The target was a Rieske domain-containing protein from a Pelagibacterales bacterium, and the sequence used may represent a single domain of it. The binding site was a largely hydrophobic surface formed by β-strands and the adjoining helices and loops.

Target sequence: MVNSNSNIYKGYNQAKPVGYDKEISHTNFGTPGGEYLRRYWHPVALTSEVSTTPLQIKILGEDLVIFKTTKNKIGLVHKNCPHRRASLVYGKCETNGIRCCYHGWLFSPDGEILETPGEDPDSKQAEQVRKKFKLGAYPIKEFNGIVFAYMGPPEKIPHFLIMMRMKFQIL

The binder was a 116-residue nanobody (VHH) with the starting sequence: QVQLVESGGGLVRTGGSLRLSCAASGSISSFTMFKWYRQAPGLQREWIATIMSLLVERYASSVEGRFTGSRENEETVYLYLNNLEPEDTAVYYCEVLDLRRLRSYWGQGTQVTVSS

Co-folded model of the target and the binder:
């Protein structure tokens, strides 16, 4: 479920610069090589490899988690929960998203906060939490048994089927 | 006929390093995924790394931080083994999955032996 005007996909805008190692930084966030490569859909996993057991994956220098909800929706999100930095690799995949193991926050595949246990969901405090804390997420497309992700600016997302035909020659 | 060849194994001391290579030849498509496995004597083969593209990598927790994969092109990948320990002694295998044909191919392996 990819939105071409994806203000809901916060991964690119929340990505942080990675290390000073020149070999690693040539493609990392903020480098000229990394920015070029982020403008394309990339194969990141086989569909058969993504399950309700979260899988740690490093893409373009970012530590991420790829997971599947029990309704077969795939999410690609930053590894660390924004609340207390717990790793979502240990989270539980549920019907509507992935639940962090530490305080039980639930995130959708799009990175939206769905539940913050211990907070009244209609309170101003819960509203402020949802505004303050964001889980970075990236758009996902499944095609021909392969999972693709786009990690560039959400407003620059290429048309998926055109790119598959022109760049990967799959269509 | 696709042929897949691993190379670069050998004998090294604890703390040493090796570079393994895996090269595919023959009628393989230009759209591939590589996986590295190892099998110590008497144990089951274990996955240790996946190189999906030049940009996408995954590692088993037992080797993360010590082993680094890289990909030269659609037919060739490397696995850099650093800070080797005797427990890393194994035959290392490469699998290539041709993503266009949905077929996988295996090499015969390369021996890595780490001495104390």
């Amino acid at each position: 479920m990819v939105n071409s005007n994806s203000n809901i996909y916060k991964g690119y805008n929340q990505a942080k610069p990675v290390g000073y190692d020149k070999e690693i930084s040539h493609t990392n966030f903020g480098t000229p090589g990394g920015e070029y490569l982020r403008r394309y859909w990339h194969p990141v996993a086989l569909t058969s490899e993504v399950s309700t057991t979260p899988l740690q994956i490093k893409i373009l220098g970012e530590d991420l988690v790829i997971f599947k909800t029990t309704k077969n929706k795939i999410g690609l999100v930053h590894k660390n929960c924004p609340h207390r930095r717990a790793s979502l690799v240990y989270g539980k995949c549920e019907t509507n998203g992935i639940r962090c193991c530490y305080h039980g926050w639930l995130f959708s595949p799009d990175g939206e906060i769905l539940e913050t246990p211990g907070e009244d969901p209609d309170s101003k405090q819960a509203e402020q939490v949802r505004k303050k804390f964001k889980l970075g997420a990236y758009p996902i497309k499944e095609f021909n048994g392969i999972v693709f992700a786009y990690m560039g600016p959400p407003e620059k997302i290429p048309h998926f089927l055109i790119m598959m035909r022109m760049k990967f020659q799959i269509l | 006929q696709v042929q897949l060849v691993e190379s670069g194994g050998g004998l090294v001391r604890t703390g040493g390093s090796l570079r393994l290579s895996c090269a595919a030849s023959g009628s393989i498509s230009s759209f591939t995924m590589f996986k590295w496995y190892r099998q110590a004597p008497g144990l089951q083969r274990e996955w240790i790394a996946t190189i999906m593209s030049l940009l996408v990598e995954r590692y088993a927790s037992s080797v993360e931080g010590r082993f680094t994969g890289s990909r030269e092109n659609e037919e060739t990948v490397y696995l850099y083994l650093n800070n080797l320990e005797p427990e890393d002694t194994a035959v290392y295998y490469c699998e290539v999955l041709d993503l266009r044909r949905l077929r996988s191919y295996w090499g015969q392996g390369t021996q890595v032996t780490v001495s104390s």

All structures and effects on binding were computational, reflecting how a structure prediction model rated the interface, and none was measured. Residues were numbered sequentially along each chain, without an antibody scheme.

In the starting model, CDR2 lay against the target segments His42 to Ala45 and Leu55 to Leu60. CDR1 and CDR3 reached target Leu46, Ile146 and Phe168, and both CDR1 and CDR2 paired with target Glu49. Each variant was made from, and compared with, the best design at that point, called the parent.

The CDR2 change L55W was predicted to be tolerated, without enough benefit to replace the parent. Like leucine, tryptophan rested against target Leu37, His42 and Leu60 and formed a main-chain hydrogen bond with Leu60. Elsewhere, binder Arg100 gained packing against target Phe168. The site appeared to have room for a large aromatic ring but little use for the extra surface.

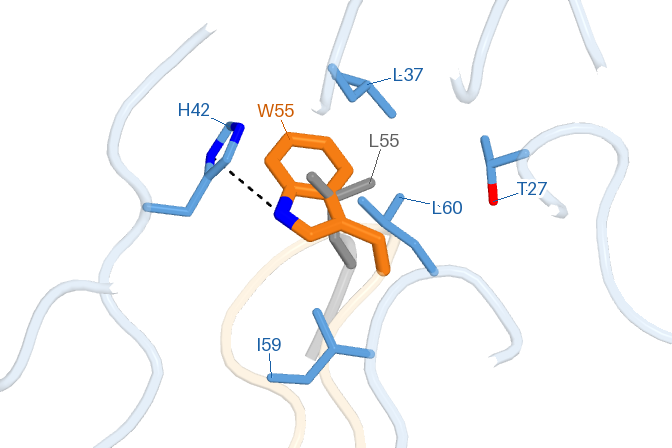
L55W is shown near target Leu37, His42 and Leu60, with the old side chain in gray, the new one in orange and target residues in blue. These views use one predicted model apiece and draw its polar contacts as dashes; some don't hold up in repeat predictions, and the text doesn't count them.

V56F, at the next CDR2 position, scored below the parent. Valine had nestled against target Val44, Ile57 and Ile59, whereas the phenylalanine variant could not be placed reliably. The ring was probably too bulky for a space that suited a compact, β-branched side chain.

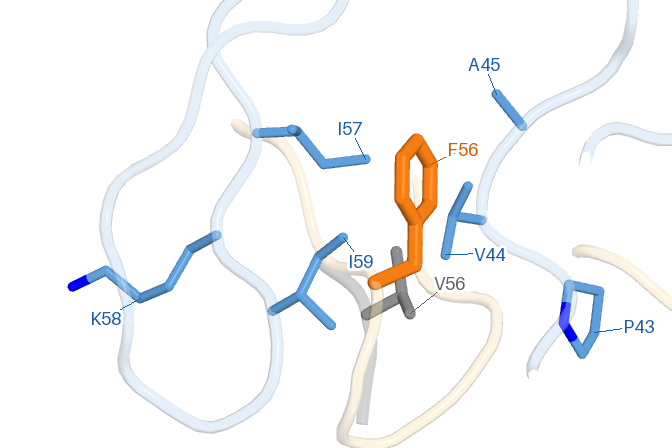
V56F is overlaid on the parent's pose beside target Val44, Ile57 and Ile59.

With K35Y in CDR1, the modelled interaction became weaker. Binder Lys35 had formed a salt bridge with target Glu49, and no dependable binding mode emerged with tyrosine. A neutral phenol can donate a hydrogen bond but cannot balance a carboxylate's charge, which may account for the loss.

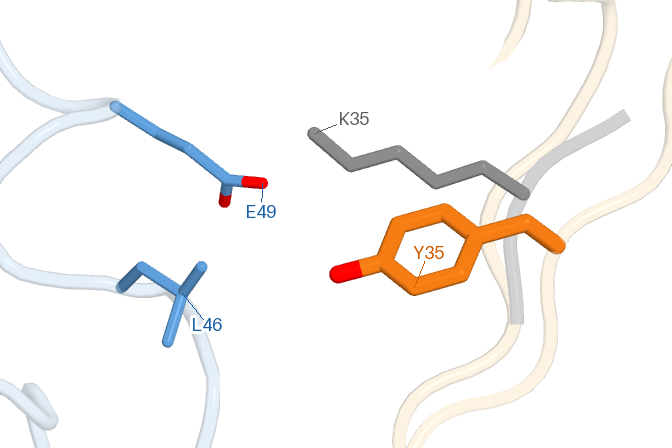
K35Y is shown with target Leu46 and Glu49.

E57Q in CDR2 was predicted to be damaging. Binder Glu57 had been hydrogen-bonded to target Lys58 through the main chains, and the variant's position on the target was uncertain. Glutamine offers the same backbone groups, so this contact did not explain the result.

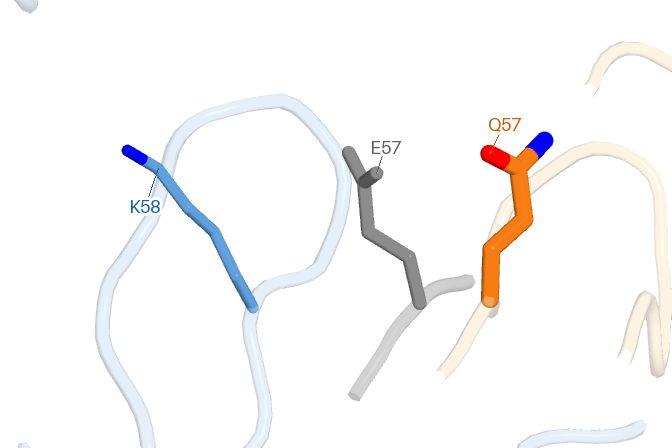
E57Q is shown next to target Lys58.

F31T + V56W + E57G + L99I, spanning all three CDRs, was less likely to bind, by the model. In the parent, binder Phe31 had contacted target Pro43, Ile146, Phe168 and Ile170, and binder Leu99 had also met Ile146. Binder Val56 had occupied its aliphatic patch, next to the backbone bond made by Glu57. The variant yielded no well-defined complex. Lost aromatic packing, crowding by tryptophan and the flexibility of glycine were all plausible causes, but they could not be separated.

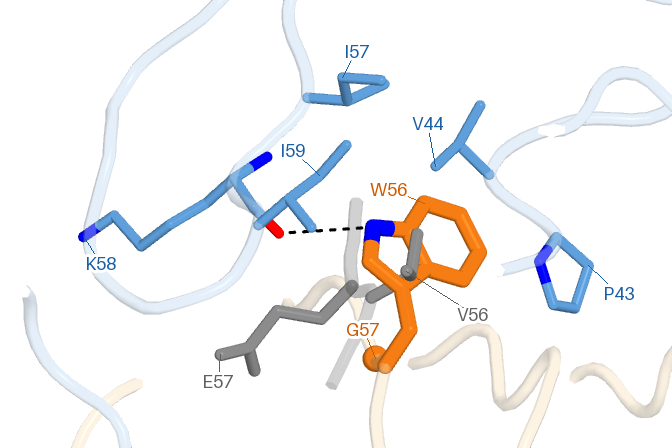
V56W and E57G are shown with target Pro43, Val44, Ile57, Lys58 and Ile59.

K35L scored below the parent. Leucine removed the CDR1 charge that had paired with target Glu49, and the model failed to settle on a binding geometry. Together with the tyrosine variant, this suggested that hydrophobic bulk was no substitute for the salt bridge.

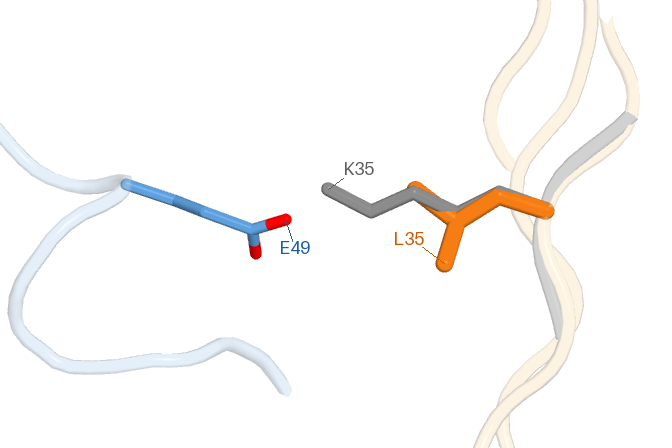
K35L is superimposed on the parent's pose near target Glu49.

The CDR2 change R58G weakened the modelled interaction. Binder Arg58 had formed a salt bridge with target Glu49, donated a hydrogen bond to the backbone of target Val44, and lain against target Leu55 and Ile57. Glycine has no side chain to fill these roles, which probably explained why the variant lacked a reliable placement.

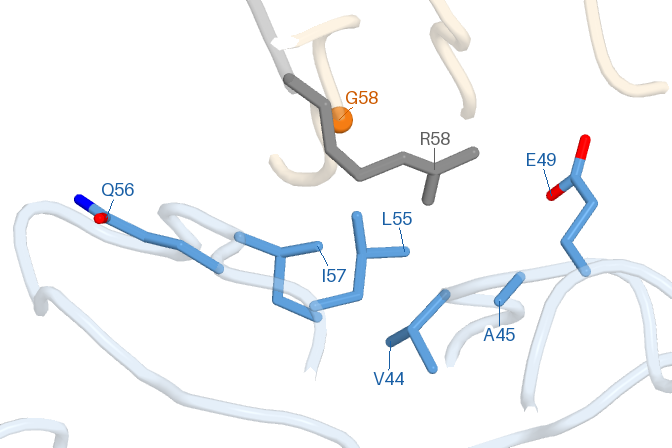
R58G is shown with target Val44, Glu49, Leu55 and Ile57.

R58K was predicted to be damaging. Although lysine retained a positive charge that could pair with target Glu49, the complex was poorly defined. Charge alone therefore seemed insufficient. Arginine's longer reach and branched guanidinium group may have helped it engage Glu49 and the target backbone together.

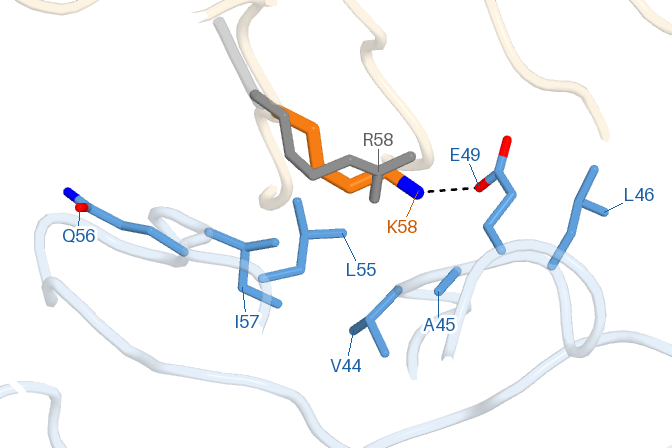
R58K is shown among target Val44, Leu46, Glu49 and Ile57.

R58E made the nanobody less likely to bind, by the model. No trustworthy arrangement replaced the arginine's contacts. Glutamate would bring a negative charge toward target Glu49, presumably turning attraction into repulsion. The starting design thus remained the parent.

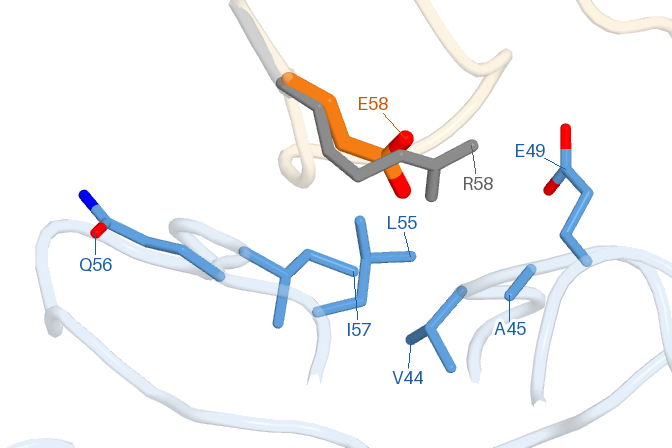
R58E is laid onto the parent's pose near target Val44, Glu49 and Ile57.

E57F scored above the parent and was carried forward. Phenylalanine kept the main-chain hydrogen bond between CDR2 and target Lys58 and gained no consistent side-chain contact, so the contacts did not account for the improvement. Its preference for an extended backbone may have helped. Simply removing the negative charge was an unlikely explanation, since glutamine had also done so.

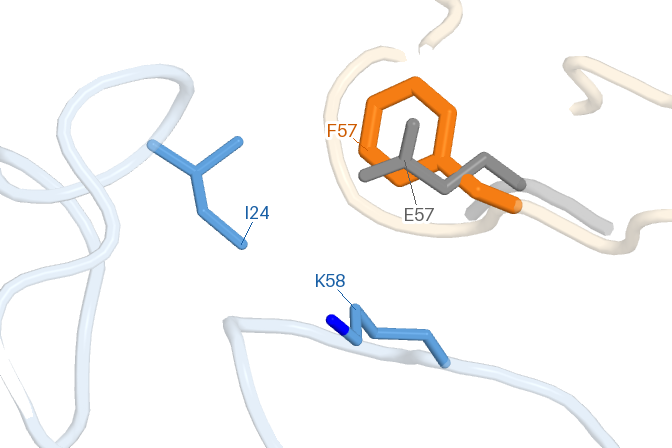
E57F is shown with target Ile24 and Lys58.

On this new parent, L55F left the modelled interaction essentially unchanged and was not retained. Phenylalanine reproduced leucine's contacts with target Leu37, His42 and Leu60, including the backbone hydrogen bond. As with tryptophan, the position appeared to accept hydrophobic side chains of different sizes.

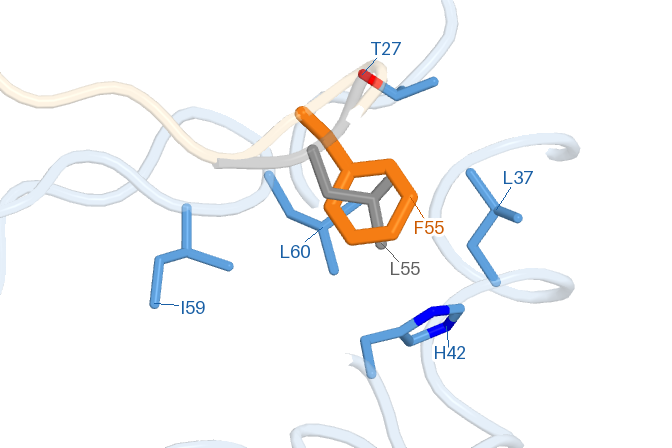
L55F is shown near target Leu37, His42, Ile59 and Leu60.

L102M in CDR3 was predicted to be advantageous and joined E57F in the parent. Leucine had made no persistent contact with the target, whereas methionine grazed target Leu46 and Asn144. The flexible, unbranched side chain may have fitted the rim of the site better, although such light contact was only a weak explanation.

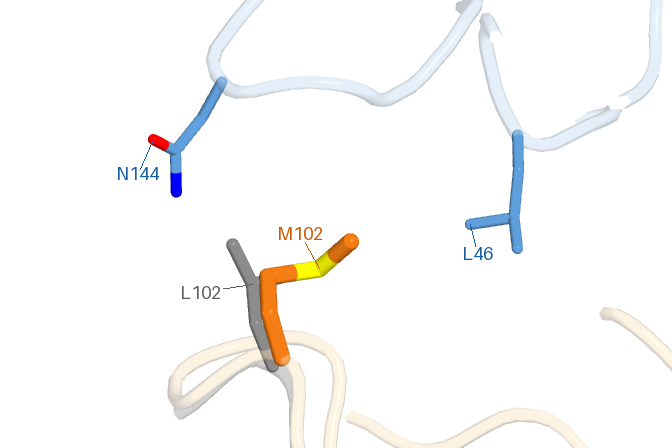
L102M is shown beside target Leu46 and Asn144.

With F31D in CDR1, the modelled interaction became much weaker. In this parent, binder Phe31 had sat against target Pro43, Ile146, Phe148, Lys167 and Phe168, but the aspartate variant had no credible docked position. A small, charged side chain would both forfeit the ring's packing and be costly to bury in this mostly nonpolar cluster, the likely reason for so large a loss.

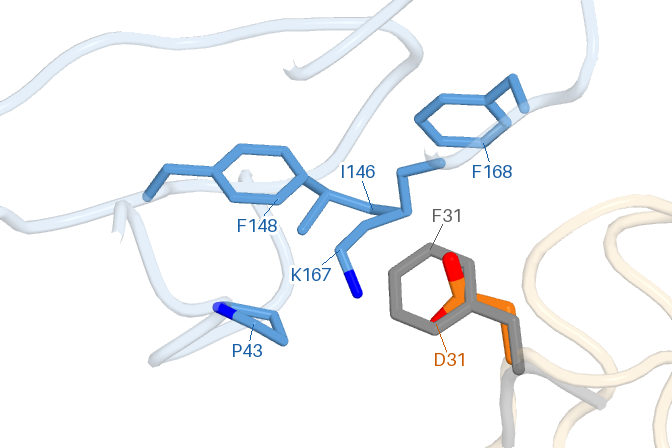
F31D is overlaid on the parent's pose among target Pro43, Ile146, Phe148, Lys167 and Phe168.

L55F + F57M + R100I + M102R scored below the parent. In CDR2, Phe55 kept target Leu37 and Leu60 but exchanged His42 for Thr27, while binder Met57 preserved the backbone bond to target Lys58. In CDR3, Arg100 had been hydrogen-bonded to the backbone of target Lys167, and isoleucine instead leaned on target Phe168 and Leu171. Binder Arg102 replaced methionine's light contacts with hydrogen bonds to target Asn144, including its backbone. These new contacts brought no net gain. The variant overwrote both previously favorable changes, but no single change could be blamed.

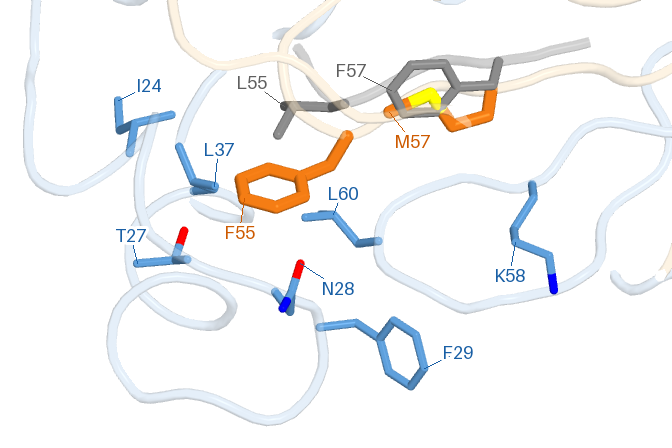
L55F and F57M are shown with target Thr27, Leu37, Lys58 and Leu60.

R100L in CDR3 was predicted to be tolerated, and the parent stayed as it was. The hydrogen bond to the main chain of target Lys167 gave way to nonpolar contact with target Phe168. The two kinds of interaction appeared to be of similar value here.

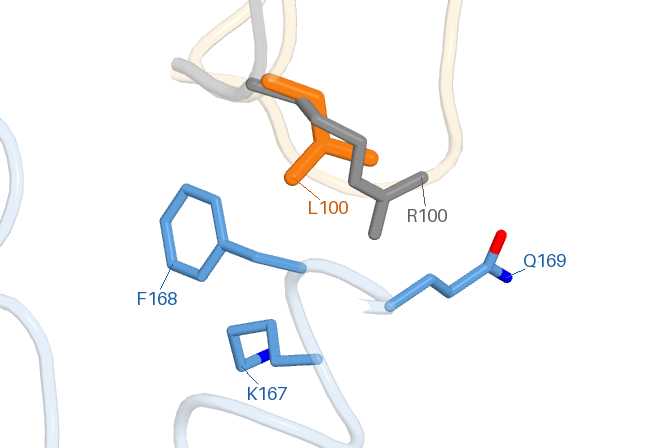
R100L is shown with target Lys167, Phe168 and Gln169.

V56T made the nanobody far less likely to bind, by the model. Valine's fit against target Val44, Ile57 and Ile59 was not recovered in any reliable complex. Threonine has nearly the same shape but carries a hydroxyl in place of a methyl group, so burying a polar group may have been costly in the context of this parent.

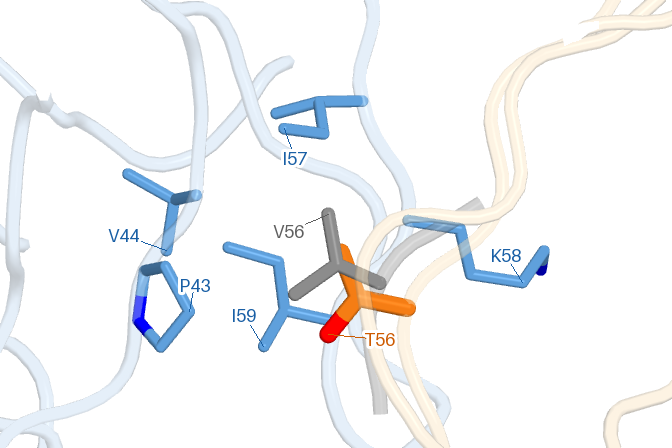
V56T is superimposed on the parent's pose beside target Val44, Ile57 and Ile59.

L55F + V56T + L97I + R100V scored above the parent, and all four changes were carried forward. In CDR2, Phe55 retained leucine's contacts and added target Ile59, while binder Thr56 sat against target Val44, Ile57 and Ile59 as valine had. In CDR3, Ile97 lost leucine's contact with target Leu46, and binder Val100 traded the hydrogen bond to target Lys167 for packing against Phe168. Alone, V56T had been predicted to be strongly damaging and L55F neutral, so the effect of threonine evidently depended on its context. The neighboring ring may have helped to seat CDR2, but the contribution of each change remained unresolved.

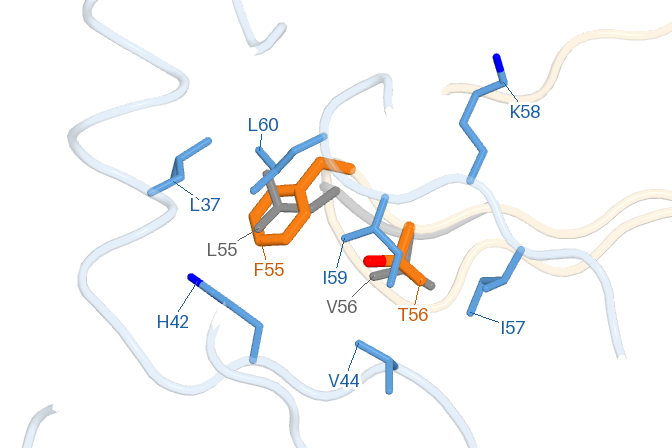
L55F and V56T are shown with target Leu37, His42, Val44, Ile57, Ile59 and Leu60.

S53T + R101T strengthened the modelled interaction, and both changes were kept. In CDR2, Ser53 had only brushed target Pro43, whereas threonine packed against it, plausibly through its added methyl group. Binder position 101 in CDR3 made no lasting target contact as either arginine or threonine. The closer fit to the proline offered an explanation, but neither change was tested alone.

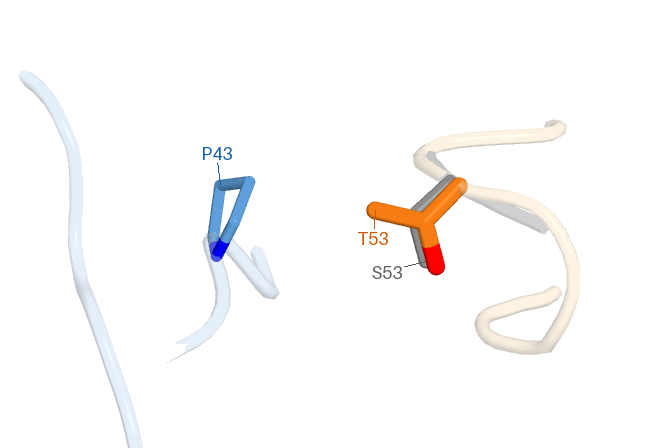
S53T is shown next to target Pro43.

This last variant was the best design overall and differed from the start by S53T + L55F + V56T + E57F + L97I + R100V + R101T + L102M. It scored far above the starting nanobody, and its interface was predicted with moderate confidence.

Final sequence: QVQLVESGGGLVRTGGSLRLSCAASGSISSFTMFKWYRQAPGLQREWIATIMTLFTFRYASSVEGRFTGSRENEETVYLYLNNLEPEDTAVYYCEVIDLVTMRSYWGQGTQVTVSS

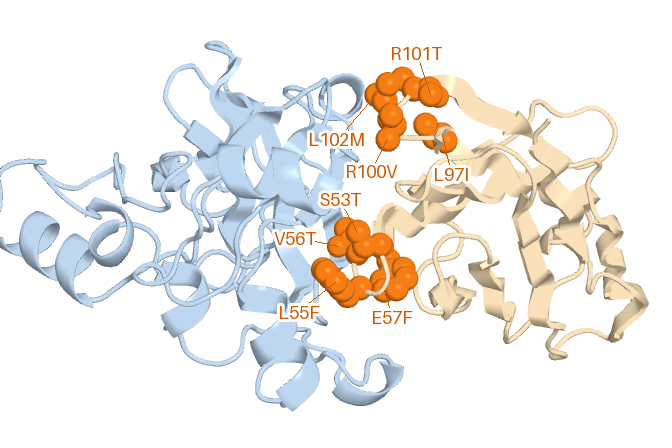
The whole final complex is shown with the target in pale blue, the binder in pale orange and the side chains that differ from the start as orange spheres.

Taken together, the predictions favored a binder that covered the target's hydrophobic patches and supplied positive charge opposite target Glu49. The clearest preferences in the binder were for Phe31 against target Pro43, Ile146, Phe148 and Phe168, and for Lys35 and Arg58 as salt-bridge partners. Binder Met33, Met52 and Leu99 provided further packing, and framework Glu64 was hydrogen-bonded to target Gln56, although none of these was varied alone.

Along CDR2, the model favored designs that kept the main-chain bonds to target Lys58 and Leu60, with leucine or an aromatic residue at binder position 55 and phenylalanine at 57. Position 56 suited a compact, β-branched side chain: valine, or threonine only with its accompanying changes. Threonine at 53 was favored as part of a pair. In CDR3, methionine was preferred to leucine at 102, and position 100 accepted either arginine or an aliphatic residue. The predictions argued against aspartate at 31, uncharged replacements at 35, a bulky ring or an isolated threonine change at 56, glutamine at 57, and replacing Arg58, even with lysine.